Designing an antibody Fv against UPF0102 protein DNJ96_06500

How can a binder cover a surface where positive charges lie beside hydrophobic side chains? Burying an aromatic ring is usually favorable, but burying an arginine, a lysine or a stretch of backbone strips away water that other polar partners must replace. This was the problem posed by a site on the gammaproteobacterial UPF0102 protein DNJ96_06500. All structures and binding outcomes here were computed predictions, with no assay behind them.

Target sequence: MNDDRRQDSGRAAEARALAFLSAKGLRLLARNWSCRSGEIDLVMLDGGTVVFVEVRYRKHSAWGGALESIDARKRQKLIRTAQFFLLKEQRWSNHPCRFDVIAMDSEQEINWLRNAFDG

Starting Fv: VH: EVQLVESGGDLVKPGGSLKLSCAASGFTFSDYMMSWVRQTPDKRLEWVATIGQSGYQSYYPDTVKGRFTISRDNAKNTLYLQMSSLKSEDTAMYYCTRNGENEDGDNVQMAYWGQGTSVTVSS VL: NIMMTQSPSSLAVSAGEKVTMNCKSSQSLYESVFNENFLAWYQQKPGQSPKLLIYWASNRYSGVPDRFTGSGSGTDFTLTISSVQTEDLAVYYCHQDLGVPPYTFGGGTKLEIK

Folding the sequences together gives this model.
């Protein structure tokens, strides 16, 4: 079942990203947080900053790799979804925030891009 | 053209189980949060369940929590509602729904509704 | 949960008349971050599925005639039909959707044409 294995790889990538960021001192606030505008893979706390994390994984390195920039439509969805998170989770609504990307490839290297785009 | 087609409604006895399906087409299914909304015989509309885009997050009102499970198969473009411990008050027309989009591409409230599938719970 | 209360429960008017119906929410639906009221109006004609008329309190959805106008903010909202047509026979529901569940609907206003 290739679809099951692909889905398992995505969940495994998220788990690895969470473990990596936790080891860097970030605390998990939410996982797979969703609303009608989109879904955020991980929401973390870095000191006083709320960090919205997109986890990207390519099983086989394609041209451009996992560090490709996020297109404008995907950024818009992530920004809107983050706005709904802050609306619903009012404890965090006055905290600074940023968007990060955790990129992984088939060789299991983790690349952490802080402030991948402005919200 | 966005299409949502519900199926699986039936007559069942109290305490029974039933699984509803919604076949989606005309859009990228995995991009959208999906919901089930039911309409009872007195014409009231009630939200029943919502599931996030990847299928990891789901939401329920207290009236069905623990008895109903929403799920999705993004490879098959299909939304499901597994209902168990059915009660007479679960009798309704069940609609599959998706949010709309305005001209600026913003997600707005539910604009796409299937024709519904009828569930009757009676002895 | 946010309670949604509609009034009147039913009304009957002649074609061409102006119709106003109301919806109250138990909590404000206005969000300053978005500068929007998260309130929608639905029309359900006999034998049909609900149809979105108004999103974000005052915006007509695609294909909705100009005679339908949504207004109000916070907790008080109004749907107005400026000149009722015979095809407007329906039940009208208000609905709150703050972007995440829970969602709630009003009890409906049944519009009949004399």
């Amino acid at each position: 079942m290739n679809d099951d294995r692909r889905q398992d790889s995505g969940r495994a990538a998220e788990a690895r990203a969470l473990a990596f960021l936790s080891a860097k001192g970030l605390r998990l606030l939410a996982r797979n947080w969703s609303c009608r505008s989109g879904e955020i893979d991980l929401v973390m706390l870095d000191g006083g900053t709320v960090v919205f994390v997109e986890v990207r994984y390519r099983k086989h390195s394609a041209w451009g790799g996992a560090l490709e920039s996020i297109d404008a439509r995907k950024r818009q969805k992530l920004i809107r979804t983050a706005q709904f998170f802050l609306l619903k989770e009012q404890r965090w609504s006055n905290h600074p925030c940023r968007f990060d990307v955790i990129a992984m490839d088939s060789e299991q290297e983790i690349n952490w891009l802080r402030n991948a785009f402005d919200g | 053209e966005v299409q949502l087609v519900e199926s699986g409604g039936d007559l069942v006895k109290p305490g029974g189980s039933l699984k509803l399906s919604c076949a989606a087409s005309g859009f990228t299914f995995s991009d959208y949060m999906m919901s089930w909304v039911r309409q009872t015989p007195d014409k009231r509309l009630e939200w029943v369940a919502t599931i996030g885009q990847s299928g990891y997050q789901s939401y329920y009102p207290d009236t069905v929590k623990g008895r109903f499970t929403i799920s999705r198969d993004n490879a098959k473009n299909t939304l499901y509602l597994q209902m168990s411990s059915l009660k007479s008050e679960d009798t309704a027309m069940y609609y599959c729904t998706r949010n709309g989009e305005n001209e600026d591409g913003d997600n707005v409230q539910m604009a796409y509704w299937g024709q519904g599938t009828s569930v009757t719970v009676s002895s | 949960n946010i309670m949604m209360t509609q009034s009147p429960s039913s009304l009957a008017v002649s074609a061409g008349e102006k119709v106003t119906m109301n919806c109250k929410s138990s909590q404000s639906l206005y969000e300053s971050v978005f500068n929007e009221n998260f309130l929608a109006w639905y029309q359900q004609k006999p034998g049909q599925s609900p149809k979105l008329l108004i999103y974000w309190a005052s915006n007509r959805y695609s294909g909705v005639p100009d005679r339908f106008t949504g207004s109000g903010s916070g907790t008080d909202f109004t749907l107005t039909i400026s000149s009722v047509q015979t095809e407007d026979l329906a039940v009208y529901y208000c609905h709150q959707d703050l972007g995440v569940p829970p969602y709630t609907f009003g009890g409906g206003t049944k519009l009949e044409i004399k």

HC and LC mark the binder's heavy and light chains, each numbered sequentially rather than by an antibody scheme. Residues without either label belong to the target.

In the starting model, both chains met at Arg36, in a loop between two target strands. HC followed those strands, from Asn32 to Glu39, while LC covered a helix bearing Arg80, Phe84 and Leu87. Each round edited the template, meaning the best design so far.

Round 1. HC p.Gly52Asp with LC p.Phe34Trp scored far below the starting template. HC Gly52 had grazed Ser34, and LC Phe34 had rested against Arg80, Gln83 and Phe84. The variant could not be placed reliably. Either larger side chain might have crowded the interface, but their effects were not separated.

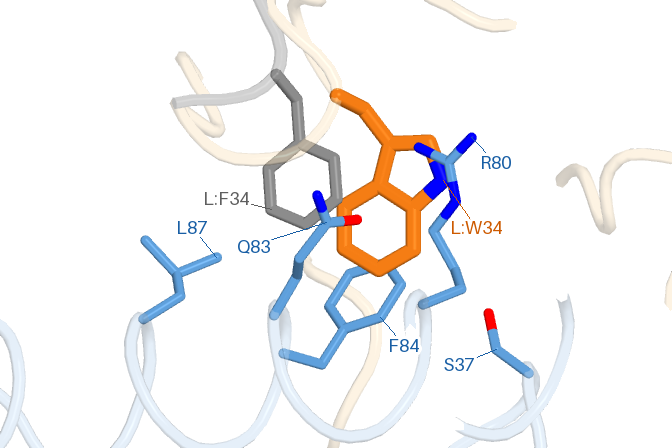
LC p.Phe34Trp is overlaid on the template's pose near Arg80, Gln83 and Phe84, with the old side chain gray, the new one orange and target residues blue. Throughout, dashed lines are the polar contacts of just the one model drawn; a bond that most other predictions lack is treated as absent in the text.

Round 2. With HC p.Asp31Tyr and HC p.Gln53Lys, predicted binding was much weaker. HC Asp31 had formed a salt bridge with Lys77, and HC Gln53 had hydrogen-bonded to the backbone of Cys35 and Gly38. No dependable complex emerged. Removing an acid while adding a base plausibly suited this positive surface poorly.

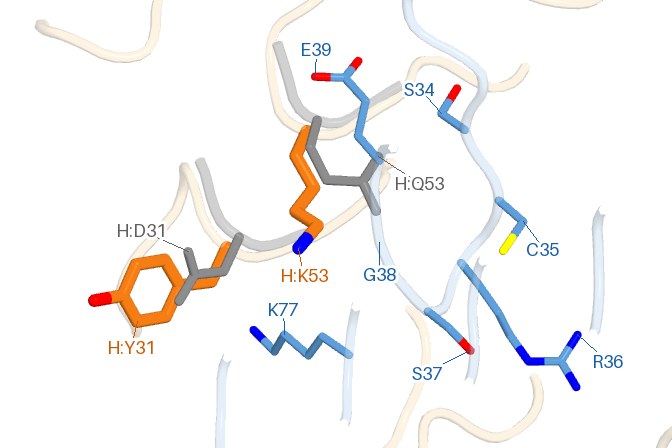
HC p.Gln53Lys and HC p.Asp31Tyr are overlaid on the template's pose near Cys35, Gly38 and Lys77.

Round 3. HC p.Tyr56Asp plus LC p.Asp97Tyr was predicted to diminish binding sharply. HC Tyr56 had lain against Arg11 and Asn32, while LC Asp97 had held Arg36 through a salt bridge and a backbone hydrogen bond. Losing that charge pair was a plausible cause, although the variant's placement was uncertain and either edit could have contributed.

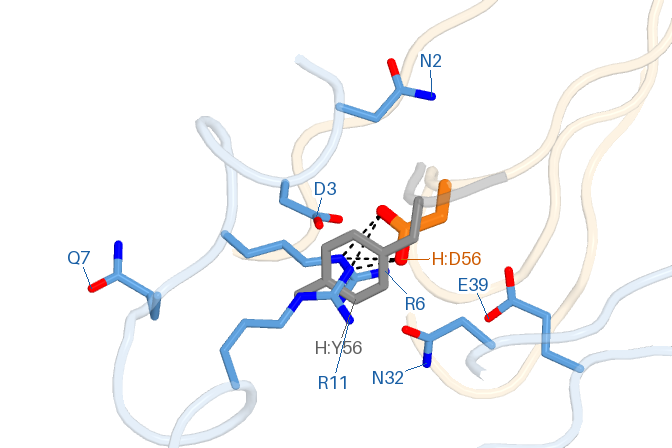
HC p.Tyr56Asp is shown with Arg11, Asn32 and Glu39.

Round 4. The pair HC p.Asn99Gly and LC p.Pro101Ile scored below the template. HC Asn99 had packed against Arg36 and LC Pro101 had brushed Lys88, but neither replacement kept a steady contact. LC also lost packing on Gln83 and Leu87, though HC gained contacts with Trp33 and Glu39. Both adding glycine and removing proline may have loosened the binding loops.

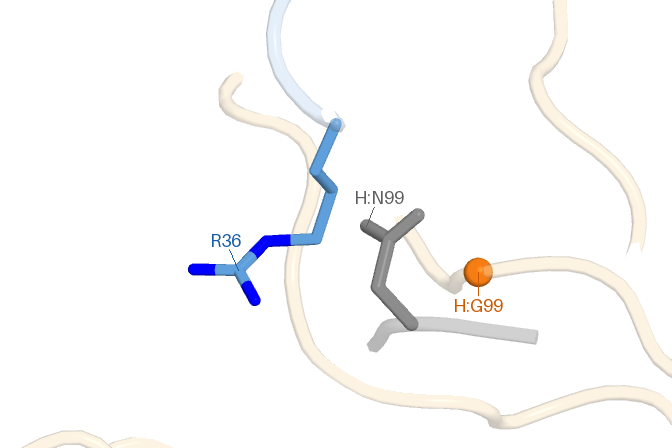
HC p.Asn99Gly is shown beside Arg36.

Round 5. Predicted binding became far weaker with HC p.Met33Trp and HC p.Asn107Asp. HC Met33 had fitted against Ser34, Cys35 and Arg36, and HC Asn107 against Arg36 and Ser37. Tryptophan may have been too bulky beside this loop, but a paired change with no trustworthy structure could not establish that.

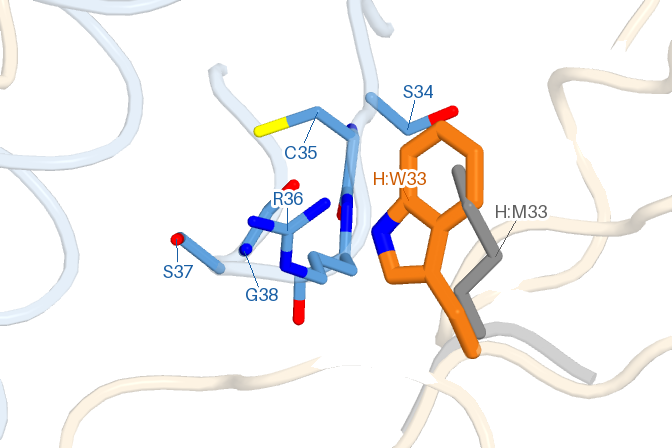
HC p.Met33Trp is overlaid on the template's pose beside Ser34, Cys35 and Arg36.

Round 6. HC p.Met33Leu with HC p.Tyr56Ser left predicted binding about unchanged. HC Leu33 kept the packing on Cys35 and Arg36 but not Ser34. HC Ser56 gave up Arg11, stayed against Asn32 and added a hydrogen bond to it. Gains and losses may have balanced, and the starting design remained the template.

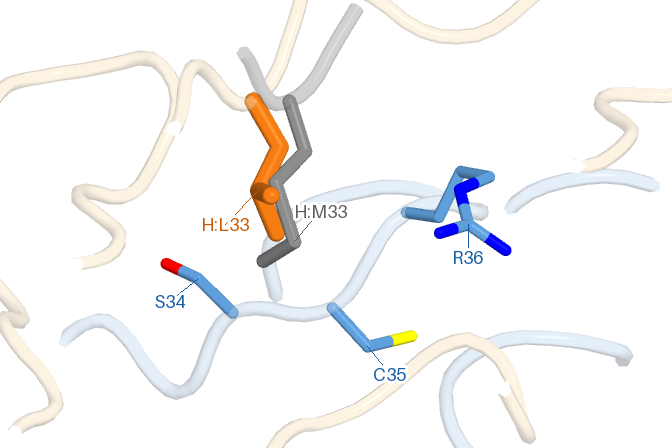
HC p.Met33Leu is shown with Ser34, Cys35 and Arg36.

Round 7. On its own, LC p.Gly99Gln was predicted to diminish binding. The glycine had made a backbone-to-backbone hydrogen bond with Arg36. Glutamine instead used its side chain to bond to that backbone and to Ser37, and it touched Phe84, while other LC residues lost packing on Gln83 and Lys88. The new contacts apparently did not repay the loss of the close backbone fit.

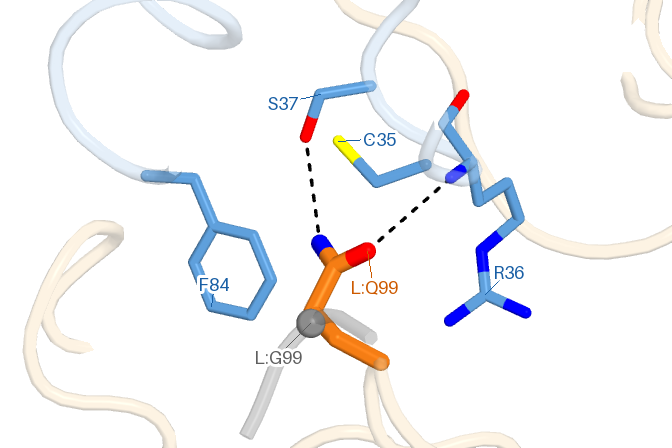
LC p.Gly99Gln is shown with Arg36, Ser37 and Phe84.

Round 8. HC p.Met33Leu combined with HC p.Gln109Met scored above the template, and both edits were carried forward. HC Leu33 again packed on Cys35 and Arg36, without methionine's contact with Ser34. HC Met109 just reached Arg36, where glutamine had made no steady contact. These small shifts did not clearly explain the gain, and neither edit was tested alone.

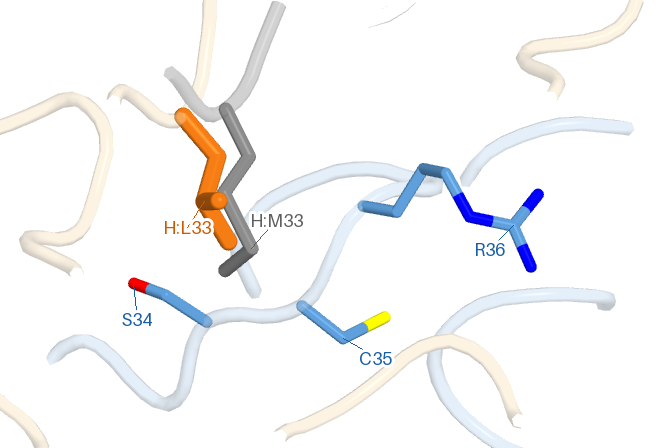
HC p.Met33Leu is shown beside the stretch from Ser34 to Arg36.

Round 9. HC p.Ser54Gly and HC p.Tyr59Leu together scored far below the new template. The HC Ser54 hydroxyl had bonded to Glu39, and that of HC Tyr59 to the Ser34 backbone. With both gone, no reliable binding mode was found, suggesting that one or both helped align HC along the strands.

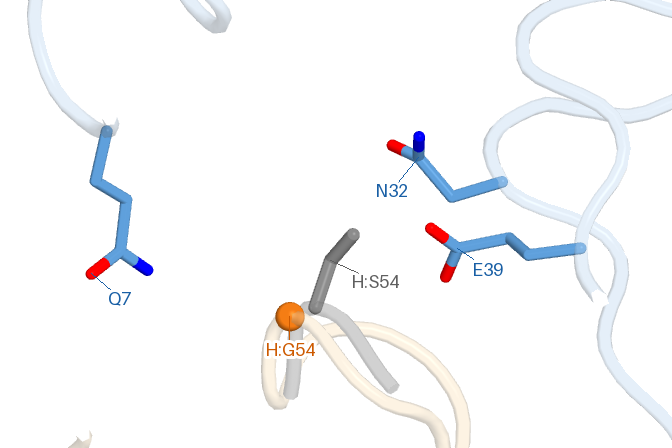
HC p.Ser54Gly is overlaid on the template's pose near Gln7, Asn32 and Glu39.

Round 10. After HC p.Tyr56Leu and HC p.Gly105Thr, predicted binding was weaker. In this template HC Tyr56 had packed on Arg11 and Asn32 and hydrogen-bonded to Arg11, whereas leucine kept only Asn32. HC Thr105 lost glycine's faint contact with Arg73 and Lys77. Nearby, HC Asn107 lost packing and a hydrogen bond at Arg36, so a disturbed HC loop may have added to the cost.

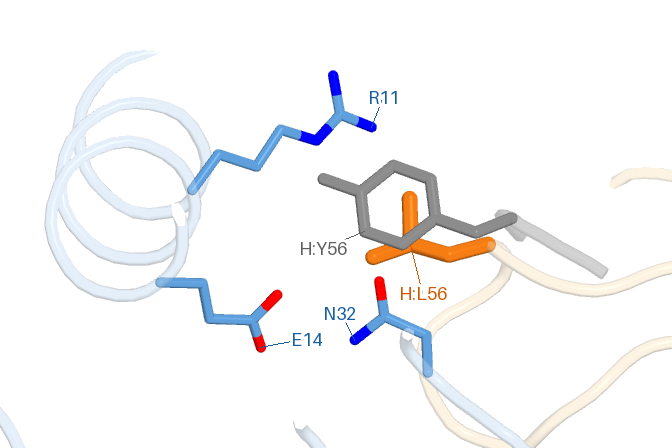
HC p.Tyr56Leu is shown with Arg11, Glu14 and Asn32.

Round 11. HC p.Gly52Ile with LC p.Val100Leu was predicted to diminish binding greatly. HC Gly52 had sat just within reach of Ser34, and LC Val100 had nestled against Trp33, Cys35 and Lys88. As in round 1, the variant had no convincing placement. The repetition suggested little room at HC position 52, though a second edit was present both times.

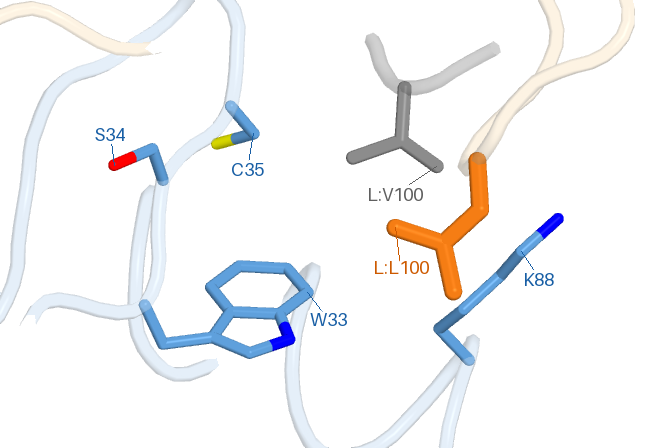
LC p.Val100Leu is overlaid on the template's pose near Trp33, Cys35 and Lys88.

Round 12. The variant carrying HC p.Gln57Trp and HC p.Gly105Glu scored below the template. Both original residues had only skimmed the target. HC Trp57 now packed on Trp33 and bonded to the backbone of Arg31 and Asn32, while HC Glu105 formed a salt bridge with Arg73. The added contacts did not explain the decline, which might have reflected loop strain or the cost of shedding water.

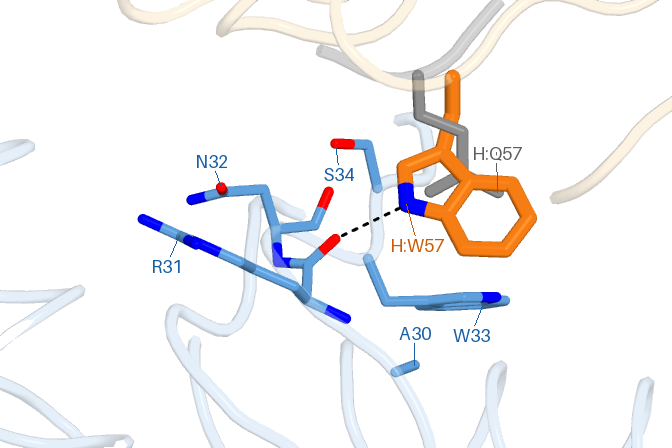
HC p.Gln57Trp is shown with Arg31, Asn32 and Trp33.

Round 13. HC p.Leu33Ala plus HC p.Tyr56Leu made predicted binding much weaker. The edits removed the leucine lying against Cys35 and Arg36 and the tyrosine bonded to Arg11, leaving the complex poorly defined. Because the round 10 variant also carried HC Leu56 and fell less, alanine was probably too small to support the target loop.

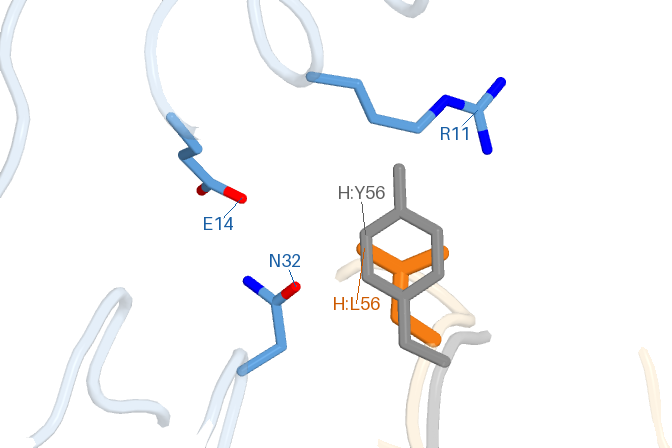
HC p.Tyr56Leu is shown near Arg11, Glu14 and Asn32.

Round 14. HC p.Asp106Leu with LC p.Phe38Glu was predicted to boost binding, and both entered the template. HC Asp106, paired with Arg80 at the start, had no steady contact by this stage, and leucine touched Arg80 only lightly. LC Glu38 traded the ring's packing on Phe84 for a salt bridge with Arg36. Meanwhile LC Glu31 and LC Val33 came against Phe84, although some packing elsewhere was lost. Another acid at Arg36, with Phe84 still covered, offered a plausible explanation, but neither edit was isolated.

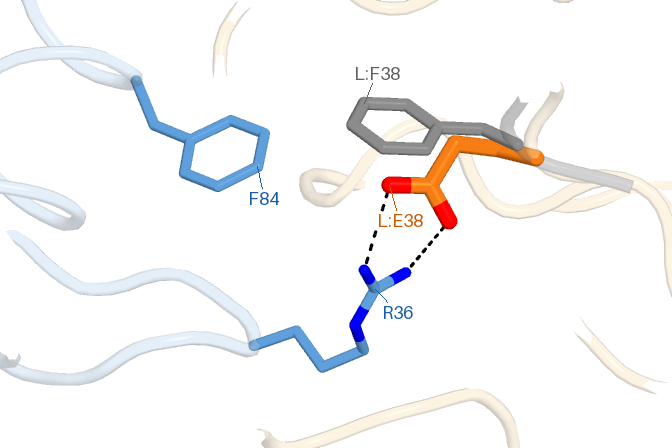
LC p.Phe38Glu is shown with Arg36 and Phe84.

Round 15. With HC p.Asn107Asp alone, predicted binding was stronger, and the edit was kept. Asparagine had packed on Arg36 and hydrogen-bonded with it. The similarly shaped aspartate lost the bond to the Arg36 backbone but added a salt bridge to its side chain, along with packing and a hydrogen bond at Ser37. Complementary charge without extra bulk probably accounted for the gain. This also pointed toward HC Trp33 as the difficulty in round 5, although the template had since changed.

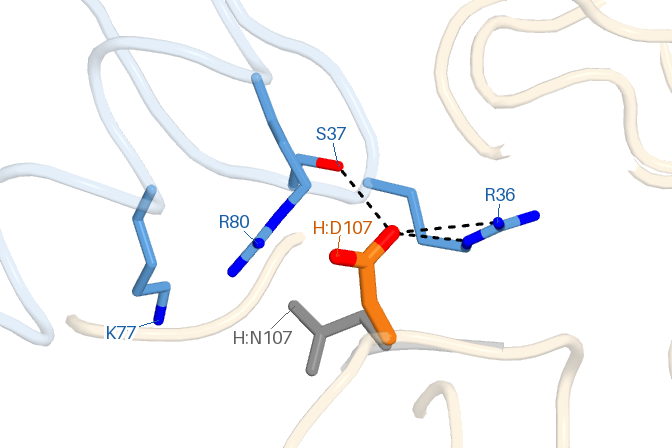
HC p.Asn107Asp is shown with Arg36, Ser37, Lys77 and Arg80.

The round 15 design was the best overall and scored far above the start. It carried HC p.Met33Leu, HC p.Asp106Leu, HC p.Asn107Asp, HC p.Gln109Met and LC p.Phe38Glu, and its interface was modelled with confidence.

Final Fv: VH: EVQLVESGGDLVKPGGSLKLSCAASGFTFSDYLMSWVRQTPDKRLEWVATIGQSGYQSYYPDTVKGRFTISRDNAKNTLYLQMSSLKSEDTAMYYCTRNGENEDGLDVMMAYWGQGTSVTVSS VL: NIMMTQSPSSLAVSAGEKVTMNCKSSQSLYESVFNENELAWYQQKPGQSPKLLIYWASNRYSGVPDRFTGSGSGTDFTLTISSVQTEDLAVYYCHQDLGVPPYTFGGGTKLEIK

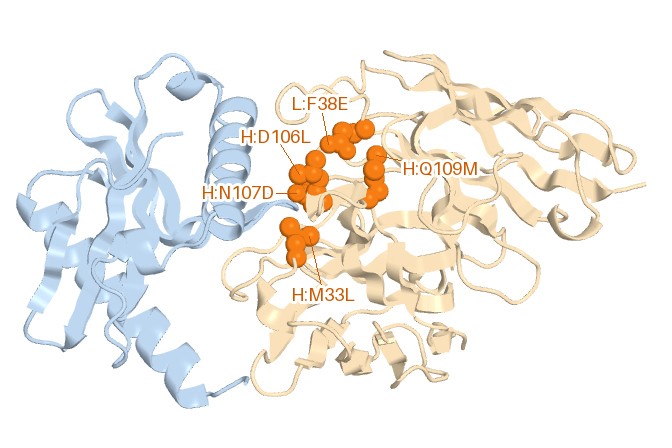
The final complex is shown with the target pale blue, the binder pale orange and side chains that differ from the start as orange spheres.

The predictions favored a binder that surrounded Arg36 with acids, here LC Glu38, LC Asp97 and HC Asp107. A medium-sized hydrophobic side chain at HC position 33, together with HC Asn99, supplied packing against that arginine, while LC Gly99 met its backbone. Along the strands, the models favored keeping the hydrogen-bonding side chains of HC Gln53, HC Ser54 and HC Tyr59. On the helix, hydrophobic LC Val33, LC Phe34 and LC Val100 covered Phe84 and its neighbors.

Most evidence on what to avoid came from paired edits and was therefore less certain. The predictions disfavored replacing the glycines at HC positions 52 and 105 or LC position 99, putting a very large or very small residue at HC position 33, and removing the polar groups that held the strands and Arg36. Extra contacts alone did not ensure stronger predicted binding, and the clearest gain came from matching the target's charge while preserving side-chain shape.